A protein surface made largely of β-strands poses a twofold chemical problem: a partner has to satisfy exposed backbone amides and carbonyls while fitting its side chains among both polar and hydrophobic neighbors. Here the target is a DUF2345 domain-containing protein from Burkholderia, and the partner is a 71-residue minibinder. All structures are modeled, and every statement about binding is a prediction drawn from the computed interface, not a measurement.

Target sequence: MSQNDDTQIDSAKNIQFTAAEGKITGMANDQVVFTTSGGAYLKLHGSDIELGCPGNFTVKSAGHSWQGPASMSTDMPKFDHAPLGRVPKLVRASDGNPIEGYVGEIHKSSGEIVNGQTDSAGTMAPIDHNQFEQVVVKFFKKDA

Starting binder: SEDEIFVVLLHLGADGKIDPPLFVQASGKPDTFVEVKVEDDGKVVKVKVSEIDENGKVIKDLIQVEFIQVN

This is the structural model for those sequences.
């Protein structure tokens, strides 16, 4: 189980999930996708279901039933995400006094840039994230 | 007036903690040597940047950046 990052399961041969007395439940906030190298797929995406294949689509059953819209509620696991951050504070090293009015830029590895300015306590908005990454924090004086 | 540019490279863990190593780069003046000292008490990471001479002696303290854990 991973609470704050991705989990990847790979096998050179087979992956098998078995619930002999219960169920196997898959749930995701955005989408669930199964596909093969031949291009067939089953995709749950938001409120939609899509089935597609370049080959044959064959249904074998005792009967069919097509009904109106329906929905199943899911109990998504809650993961701790707040506060996953730190407040930057800029002080003068010689006396520890806060430095107000410096422009701060937070460059995340995602390419996102968060801008801010140090206040009277020398602080900016918290730096937060939801996965391992390096960030670059730049400070420079505004009036130059 | 002249800009003072201080660049702090953070390595944030998935849980919001700062994992070692912490990298700091000060820029602005060519041929300037800097010393970076890091203190981490678990809640606050303090990064002190000082200008040093070519022998490693501190000429003056420049800035301290503090990364204060919120929660």
């Amino acid at each position: 189980m991973s609470q704050n990052d991705d989990t990847q399961i790979d096998s050179a041969k087979n992956i098998q999930f078995t619930a002999a007395e219960g169920k196997i439940t898959g749930m995701a906030n955005d989408q669930v996708v199964f596909t093969t190298s031949g291009g067939a797929y089953l995709k749950l995406h938001g409120s939609d279901i899509e089935l597609g294949c370049p080959g044959n689509f064959t249904v074998k059953s005792a009967g069919h039933s097509w009904q109106g819209p329906a929905s199943m509620s899911t109990d998504m696991p809650k993961f701790d995400h707040a506060p996953l951050g730190r407040v930057p504070k800029l002080v003068r090293a010689s006396d520890g006094n806060p430095i107000e009015g410096y422009v701060g830029e937070i460059h995340k590895s995602s390419g996102e840039i968060v801008n801010g300015q140090t206040d009277s306590a020398g602080t900016m908005a918290p730096i937060d994230h939801n996965q391992f990454e390096q960030v670059v924090v730049k400070f420079f004086k505004k009036d130059a | 007036s002249e800009d003072e540019i201080f660049v702090v490279l953070l390595h944030l863990g998935a849980d919001g903690k700062i994992d070692p190593p912490l990298f700091v780069q000060a820029s602005g003046k060519p041929d300037t040597f800097v010393e970076v000292k890091v203190e981490d008490d678990g809640k606050v990471v303090k990064v002190k940047v000082s200008e040093i001479d070519e022998n490693g002696k501190v000429i003056k303290d420049l800035i301290q950046v503090e990364f204060i854990q919120v929660n």

In the starting model, binder strand 1 pairs with the target segment from Glu133 to Phe139, and binder strand 5 with the segment from Val87 to Ala93. Each variant is made from the baseline, the best design up to that point, and compared with it. Substitutions are always in the binder, and target residues are marked as such.

## Variant 1: positions 6 and 48

Carrying Phe6 to Met and Lys48 to Glu, the binder is predicted to bind worse than the baseline. Phe6, in strand 1, pairs through its backbone with target Phe139, and Lys48, in strand 4, rests against target Ala93. The variant has no reliable docked arrangement, so the lost ring and the reversed charge cannot be assessed separately. Neither is kept.

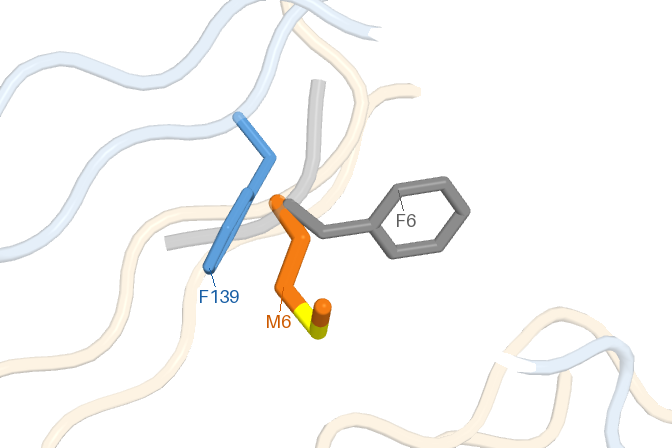
Phe6 to Met near target Phe139, with the old side chain gray, the new one orange and the target blue. Only one of the repeated predictions is pictured each time, with dashes for its possible hydrogen bonds; some don't hold up in repeat predictions, and the text doesn't count them.

## Variant 2: positions 6 and 13

The mutant with Phe6 to Tyr and Gly13 to Phe is expected to bind more avidly than the baseline. Tyr6 preserves the pairing with target Phe139. Loop residue 13 keeps its backbone hydrogen bond to target His129 and now packs against target Phe132. Nearby, binder His11 also reaches that ring and hydrogen-bonds to target Gln134. Covering an aromatic surface is a plausible benefit, though neither substitution is isolated. Both enter the baseline.

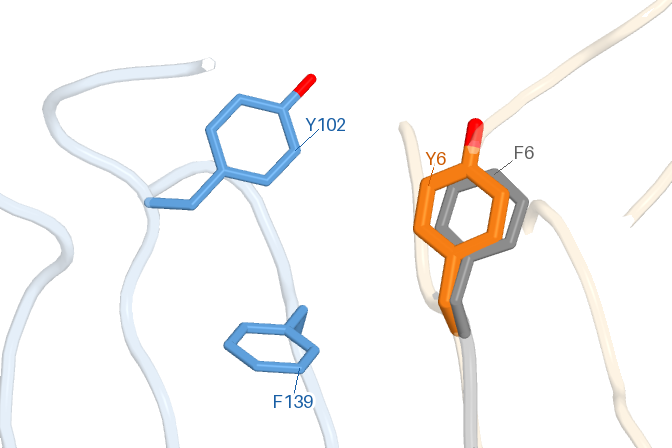
Phe6 to Tyr, with target Tyr102 and Phe139.

## Variant 3: positions 6 and 69

When Tyr6 to Met and Gln69 to Asp are modeled, the complex is destabilized. In the baseline, Tyr6 pairs with target Phe139, while Gln69, in strand 5, only grazes target Gly85 and Arg86. The variant cannot be placed with confidence and is dropped. This repeat with Met6 suggests that the position prefers a ring, although a second substitution is present each time.

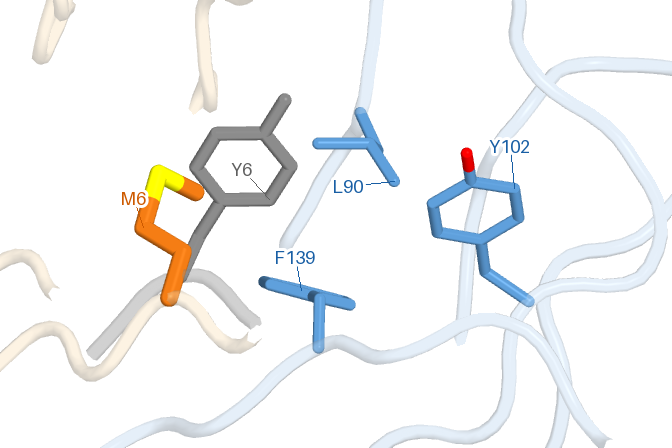
Tyr6 to Met, overlaid on the earlier design's pose, with target Leu90, Tyr102 and Phe139.

## Variant 4: positions 5 and 65

For target binding, Ile5 to Ser with Val65 to Ile makes the binder superior to the baseline in the model. Loop residue 5 stays at the fringe, near target Phe139 and Phe140. In strand 5, Val65 packs on target Phe139, whereas Ile65 also reaches target Leu90, so its extra carbon may fill hydrophobic space. Further along, binder Gln69 gains a hydrogen bond to target Arg86, and binder Val70 meets target Pro126. The pair is carried forward.

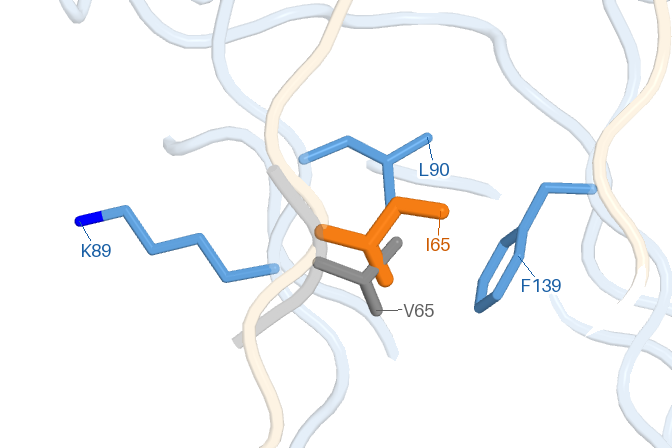
Val65 to Ile, with target Lys89, Leu90 and Phe139.

## Variant 5: positions 1 and 17

Introducing Ser1 to Asp and Lys17 to Ser leaves the predicted affinity about the same. The N-terminal residue loses a backbone hydrogen bond to target Asp143, and loop residue 17 merely brushes target Arg86 in either form. That terminal bond seems to matter little, as is common at flexible chain ends. The baseline stands.

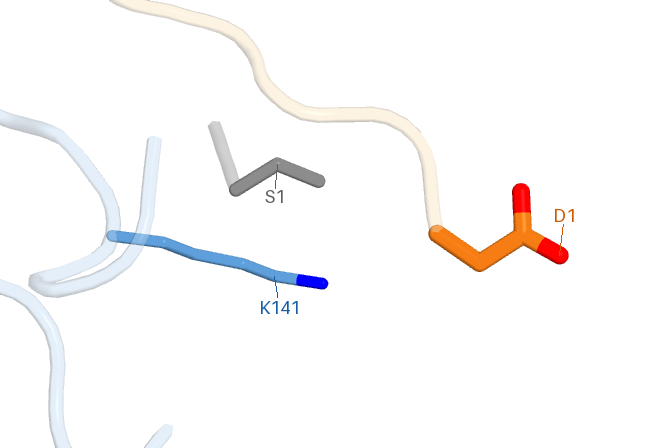
Ser1 to Asp near target Lys141, with the old binder overlaid on the new pose.

## Variant 6: position 45

With Val45 to Leu, the binder is predicted to bind better than the baseline. This strand 4 residue makes only glancing contact with target Arg86 before and after, but binder Phe67 gains packing against target Ile127. The benefit may be indirect, with the larger side chain adjusting how the binder supports strand 5. Leu45 is retained.

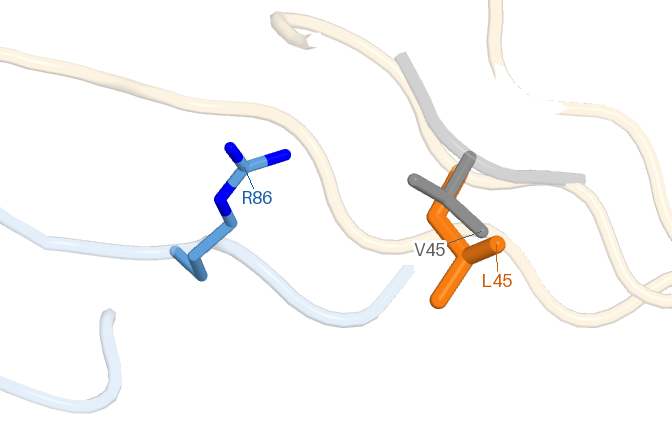
Val45 to Leu, with target Arg86.

## Variant 7: position 61

The Asp61 to Glu mutant is expected to bind much as the baseline does. In strand 5, Asp61 lies against target Ala93 and Ser94, while Glu61 touches only the alanine. The charge is conserved, and the extra methylene apparently offers nothing here. Asp61 stays.

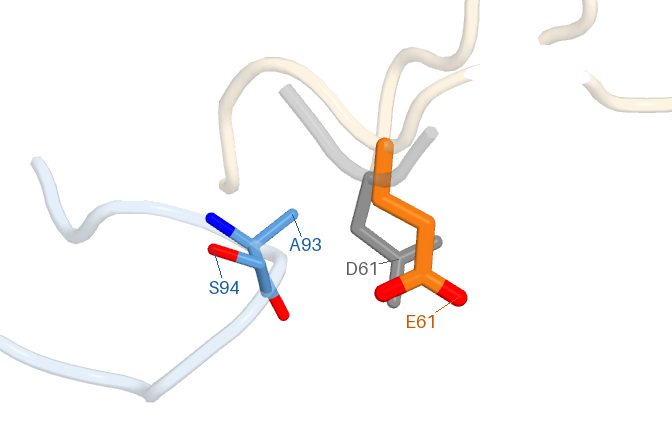
Asp61 to Glu, with target Ala93 and Ser94.

## Variant 8: positions 3 and 24

Modeling Asp3 to Glu together with Val24 to Asn strongly destabilizes the complex. Neither loop residue 3 nor strand 2 residue 24 has a persistent target contact in either form. Yet binder Leu12, Ile63 and Ile65 lose packing on target Ile127, Ile99 and Leu90, respectively, despite new contacts from binder Ala14 and Asn71. Asparagine is a poorer strand former than valine and may disturb the fold, but this is an inference. Both are discarded.

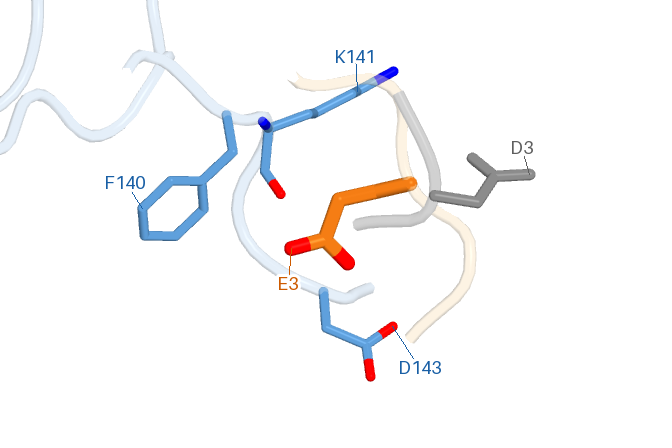
Asp3 to Glu, with target Phe140, Lys141 and Asp143.

## Variant 9: positions 38 and 63

In terms of predicted binding, Val38 to Tyr with Ile63 to Val makes the binder superior to the baseline. Residue 38, in strand 3, has no lasting target contact before or after. In strand 5, the smaller Val63 keeps target Leu90 but releases target Ile99. Binder Glu66 gains packing on target Lys89, while binder Ile65 and Phe67 give up some hydrophobic contacts. These shifts do not explain the improvement. Both substitutions join the baseline.

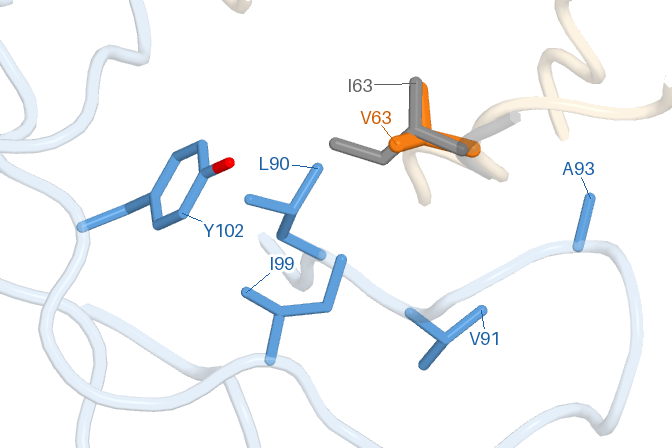
Ile63 to Val, with target Leu90, Val91, Ala93, Ile99 and Tyr102.

## Variant 10: positions 63 and 65

Introducing Val63 to Pro and Ile65 to Val sharply lowers the predicted affinity. Pro63 trades target Leu90 for Ile99, and Val65 packs on target Leu90 as well as Phe139. Next door, binder Leu62 loses its backbone hydrogen bonding with target Ala93. Proline lacks an amide hydrogen and distorts strands, making it the likelier cause, especially as earlier baselines accommodate Val65. The pair is rejected.

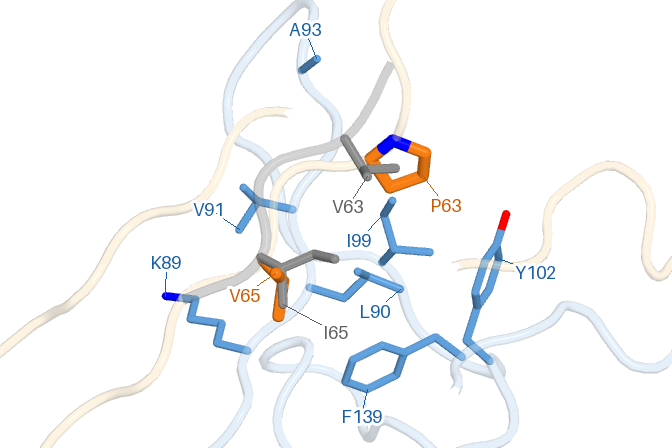
Val63 to Pro and Ile65 to Val, with target residues including Leu90, Ala93, Ile99 and Phe139.

## Variant 11: positions 5 and 14

Carrying Ser5 to Asp and Ala14 to Gly, the binder is predicted to bind worse than the baseline. Residue 5 still lies against target Phe140, now with a charge. Loop residue 14 loses its packing on target Gln131, and binder Val63 and Gln64 lose packing on target Leu90 and Val91. Glycine may loosen the loop, or aspartate may suit an aromatic neighbor poorly. Neither is adopted.

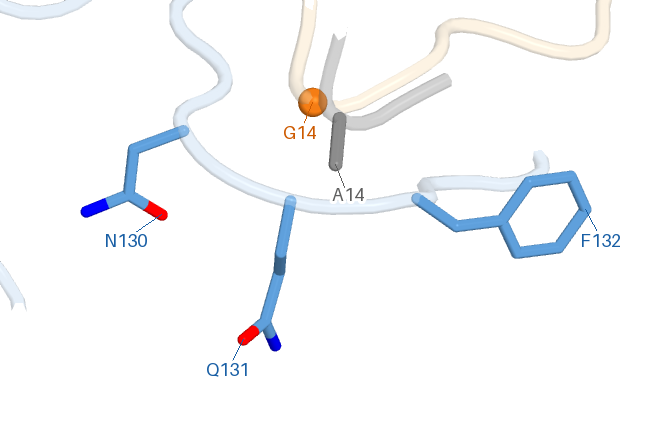
Ala14 to Gly, with target Asn130, Gln131 and Phe132.

## Variant 12: position 14

The Ala14 to Pro mutant is expected to bind about as avidly as the baseline. Proline maintains the contact with target Gln131 and adds one with target Phe132. This loop seems to accept a rigid residue, but the added contact brings no clear benefit, and Ala14 remains.

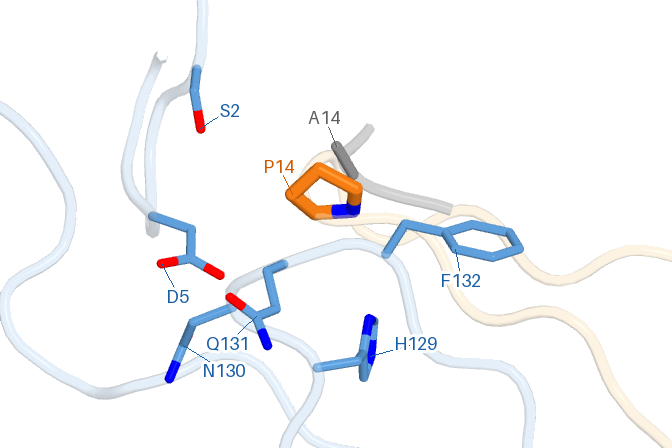
Ala14 to Pro, with target residues including His129, Asn130, Gln131 and Phe132.

## Variant 13: position 10

When Leu10 to Glu is modeled, the complex is severely destabilized. Leu10 pairs strand 1 with target Val135, whereas the variant finds no dependable binding mode. Glutamate could offer the same backbone groups, so the likely problem is the cost of burying a carboxylate among the target's valines. Leu10 is kept.

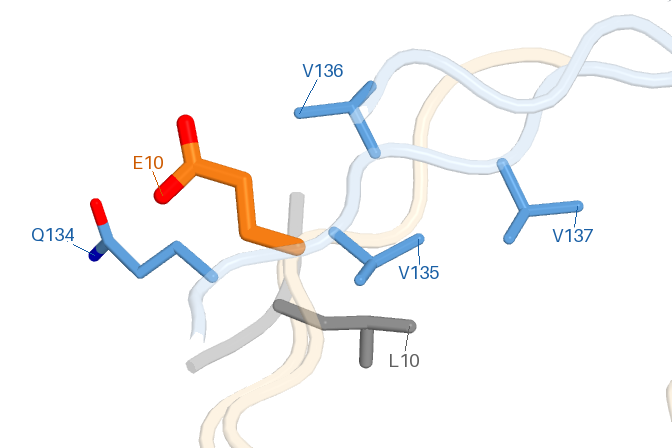
Leu10 to Glu, with target Gln134, Val135, Val136 and Val137.

## Variant 14: positions 7 and 62

As a partner for the target, the binder with Val7 to Tyr and Leu62 to Phe is predicted to be inferior to the baseline. Residue 7, in strand 1, still packs on target Lys138, and residue 62, in strand 5, still pairs with target Ala93. The rings gain no new partners, and the contacts leave the decline unexplained. Both are set aside.

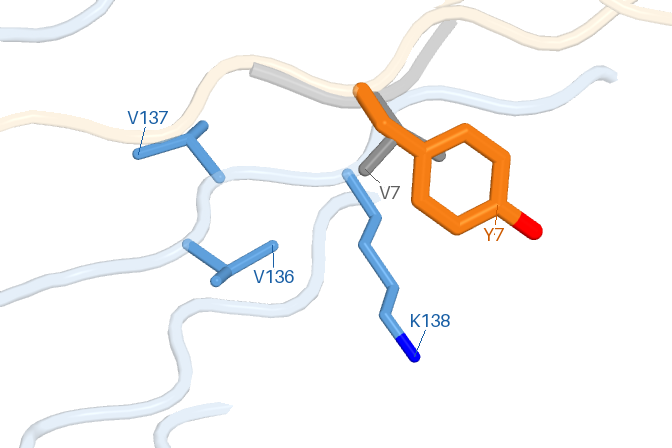
Val7 to Tyr, with target Val136, Val137 and Lys138.

## Variant 15: positions 2 and 43

Introducing Glu2 to Phe and Lys43 to Tyr roughly preserves the predicted affinity. Loop residue 2 leaves target Phe140 and only skims target Lys141 and Asp143. In strand 4, residue 43 keeps its hydrogen bond to target Arg86. That bond uses the binder's backbone, which may explain the tolerance for a different side chain. The baseline is unchanged.

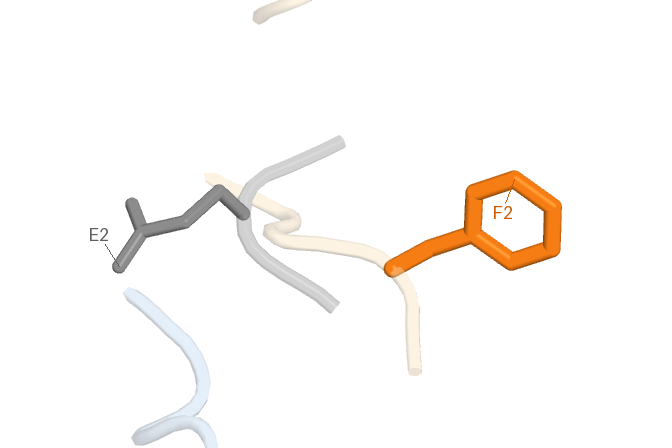
Glu2 to Phe, with the old binder overlaid on the new pose and no target residue near enough to show.

## Variant 16: positions 67 and 68

With Phe67 to Gln and Ile68 to Glu, the binder is predicted to bind far worse than the baseline. In strand 5, Phe67 packs on target Arg86 and Pro88 and hydrogen-bonds to the arginine through its backbone. Ile68 pairs with target Val87 and lies against target Lys89. The polar replacements yield no trustworthy complex, probably because this stretch needs nonpolar packing. Neither is retained.

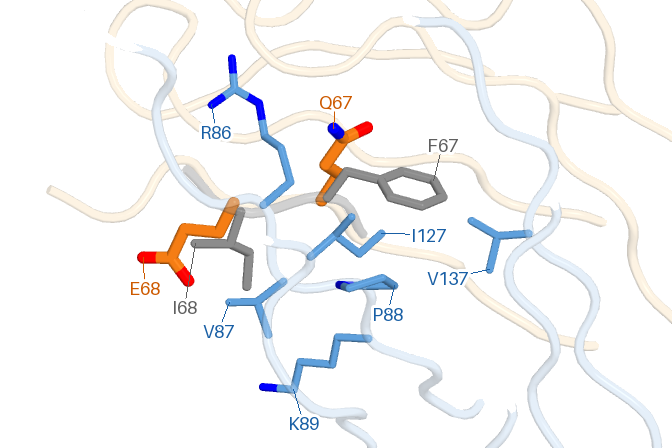
Phe67 to Gln and Ile68 to Glu, with target Arg86, Val87, Pro88, Lys89, Ile127 and Val137.

## Variant 17: position 67

The Phe67 to Tyr mutant is expected to bind far less avidly than the baseline. The ring still packs on target Arg86 and Pro88, and tyrosine adds contact with target Val137 and a hydrogen bond to target His129. However, the backbone bond to target Arg86 disappears. The hydroxyl may be costly to bury or may push the strand out of position. Phe67 stays.

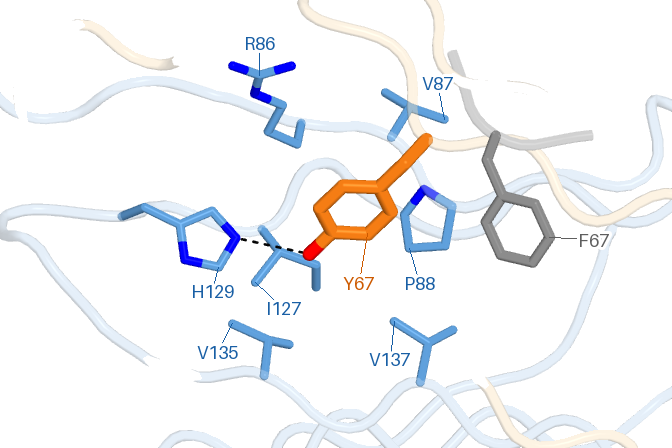
Phe67 to Tyr, with target residues including Arg86, Pro88, His129 and Val137.

## Variant 18: positions 6 and 45

When Tyr6 to Phe and Leu45 to Met are modeled, the stability of the complex is essentially unaffected. Phe6 keeps the backbone pairing with target Phe139 and also packs against it, while Met45, like leucine, hardly reaches target Arg86. Contacts elsewhere are both gained and lost. The hydroxyl at position 6 thus appears dispensable, but the baseline stands.

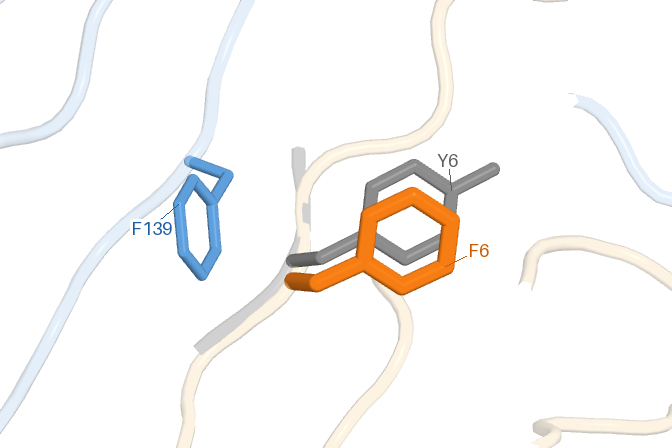
Tyr6 to Phe, with target Phe139.

## Variant 19: positions 1 and 10

In terms of predicted binding, Ser1 to Ala with Leu10 to Phe puts the binder on par with the baseline. Residue 1 remains peripheral. Phe10 preserves the pairing with target Val135 and adds packing on target Val135 and Val137. Set against the glutamate result, this suggests that hydrophobicity matters more here than exact size. Neither is carried forward.

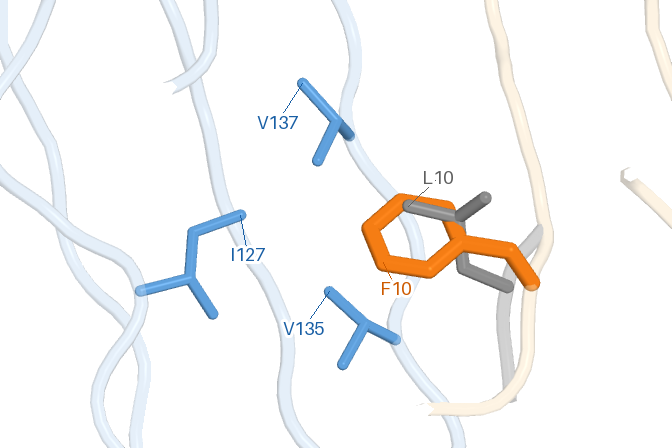
Leu10 to Phe, with target Ile127, Val135 and Val137.

## The resulting design

The best design is variant 9, which combines Ile5 to Ser, Phe6 to Tyr, Gly13 to Phe, Val38 to Tyr, Val45 to Leu, Ile63 to Val and Val65 to Ile. It is predicted to bind far better than the starting binder, and its interface is modeled with confidence.

Final binder: SEDESYVVLLHLFADGKIDPPLFVQASGKPDTFVEVKYEDDGKVLKVKVSEIDENGKVIKDLVQIEFIQVN

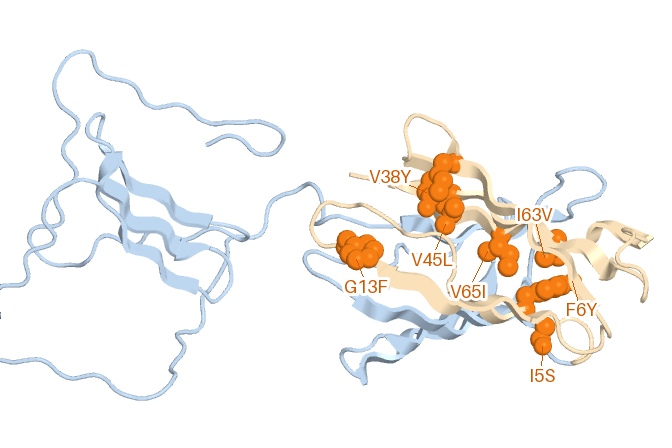
The final complex, with the target pale blue, the binder pale orange and side chains that differ from the start as orange spheres.

The predictions favor a binder that pairs with both target strands. Binder residues 6, 8, 10 and 12 make backbone hydrogen bonds to target Phe139, Val137, Val135 and Glu133, while binder residues 62, 64, 66 and 68 do so with target Ala93, Val91, Lys89 and Val87. Target Arg86 is held by backbone groups of binder residues 16, 42, 43 and 67, and also by binder Gln69.

Among binder side chains, the models most clearly favor a hydrophobic residue at 10 and phenylalanine at 67, and they prefer leucine to valine at 45. Evidence from paired substitutions also supports an aromatic ring at 6, phenylalanine at 13 against target Phe132, and branched aliphatic residues at 63, 65 and 68.

The predictions disfavor a negative charge at 10 and even an added hydroxyl at 67. Less directly, they argue against proline at 63, methionine at 6, glycine at 14 and asparagine at 24. Substitutions at 1, 2, 17, 43 and 61 appear tolerated but unrewarding. Throughout, extra contacts alone are a poor guide, and the models favor keeping the backbone pairing intact with nonpolar side chains packed around it.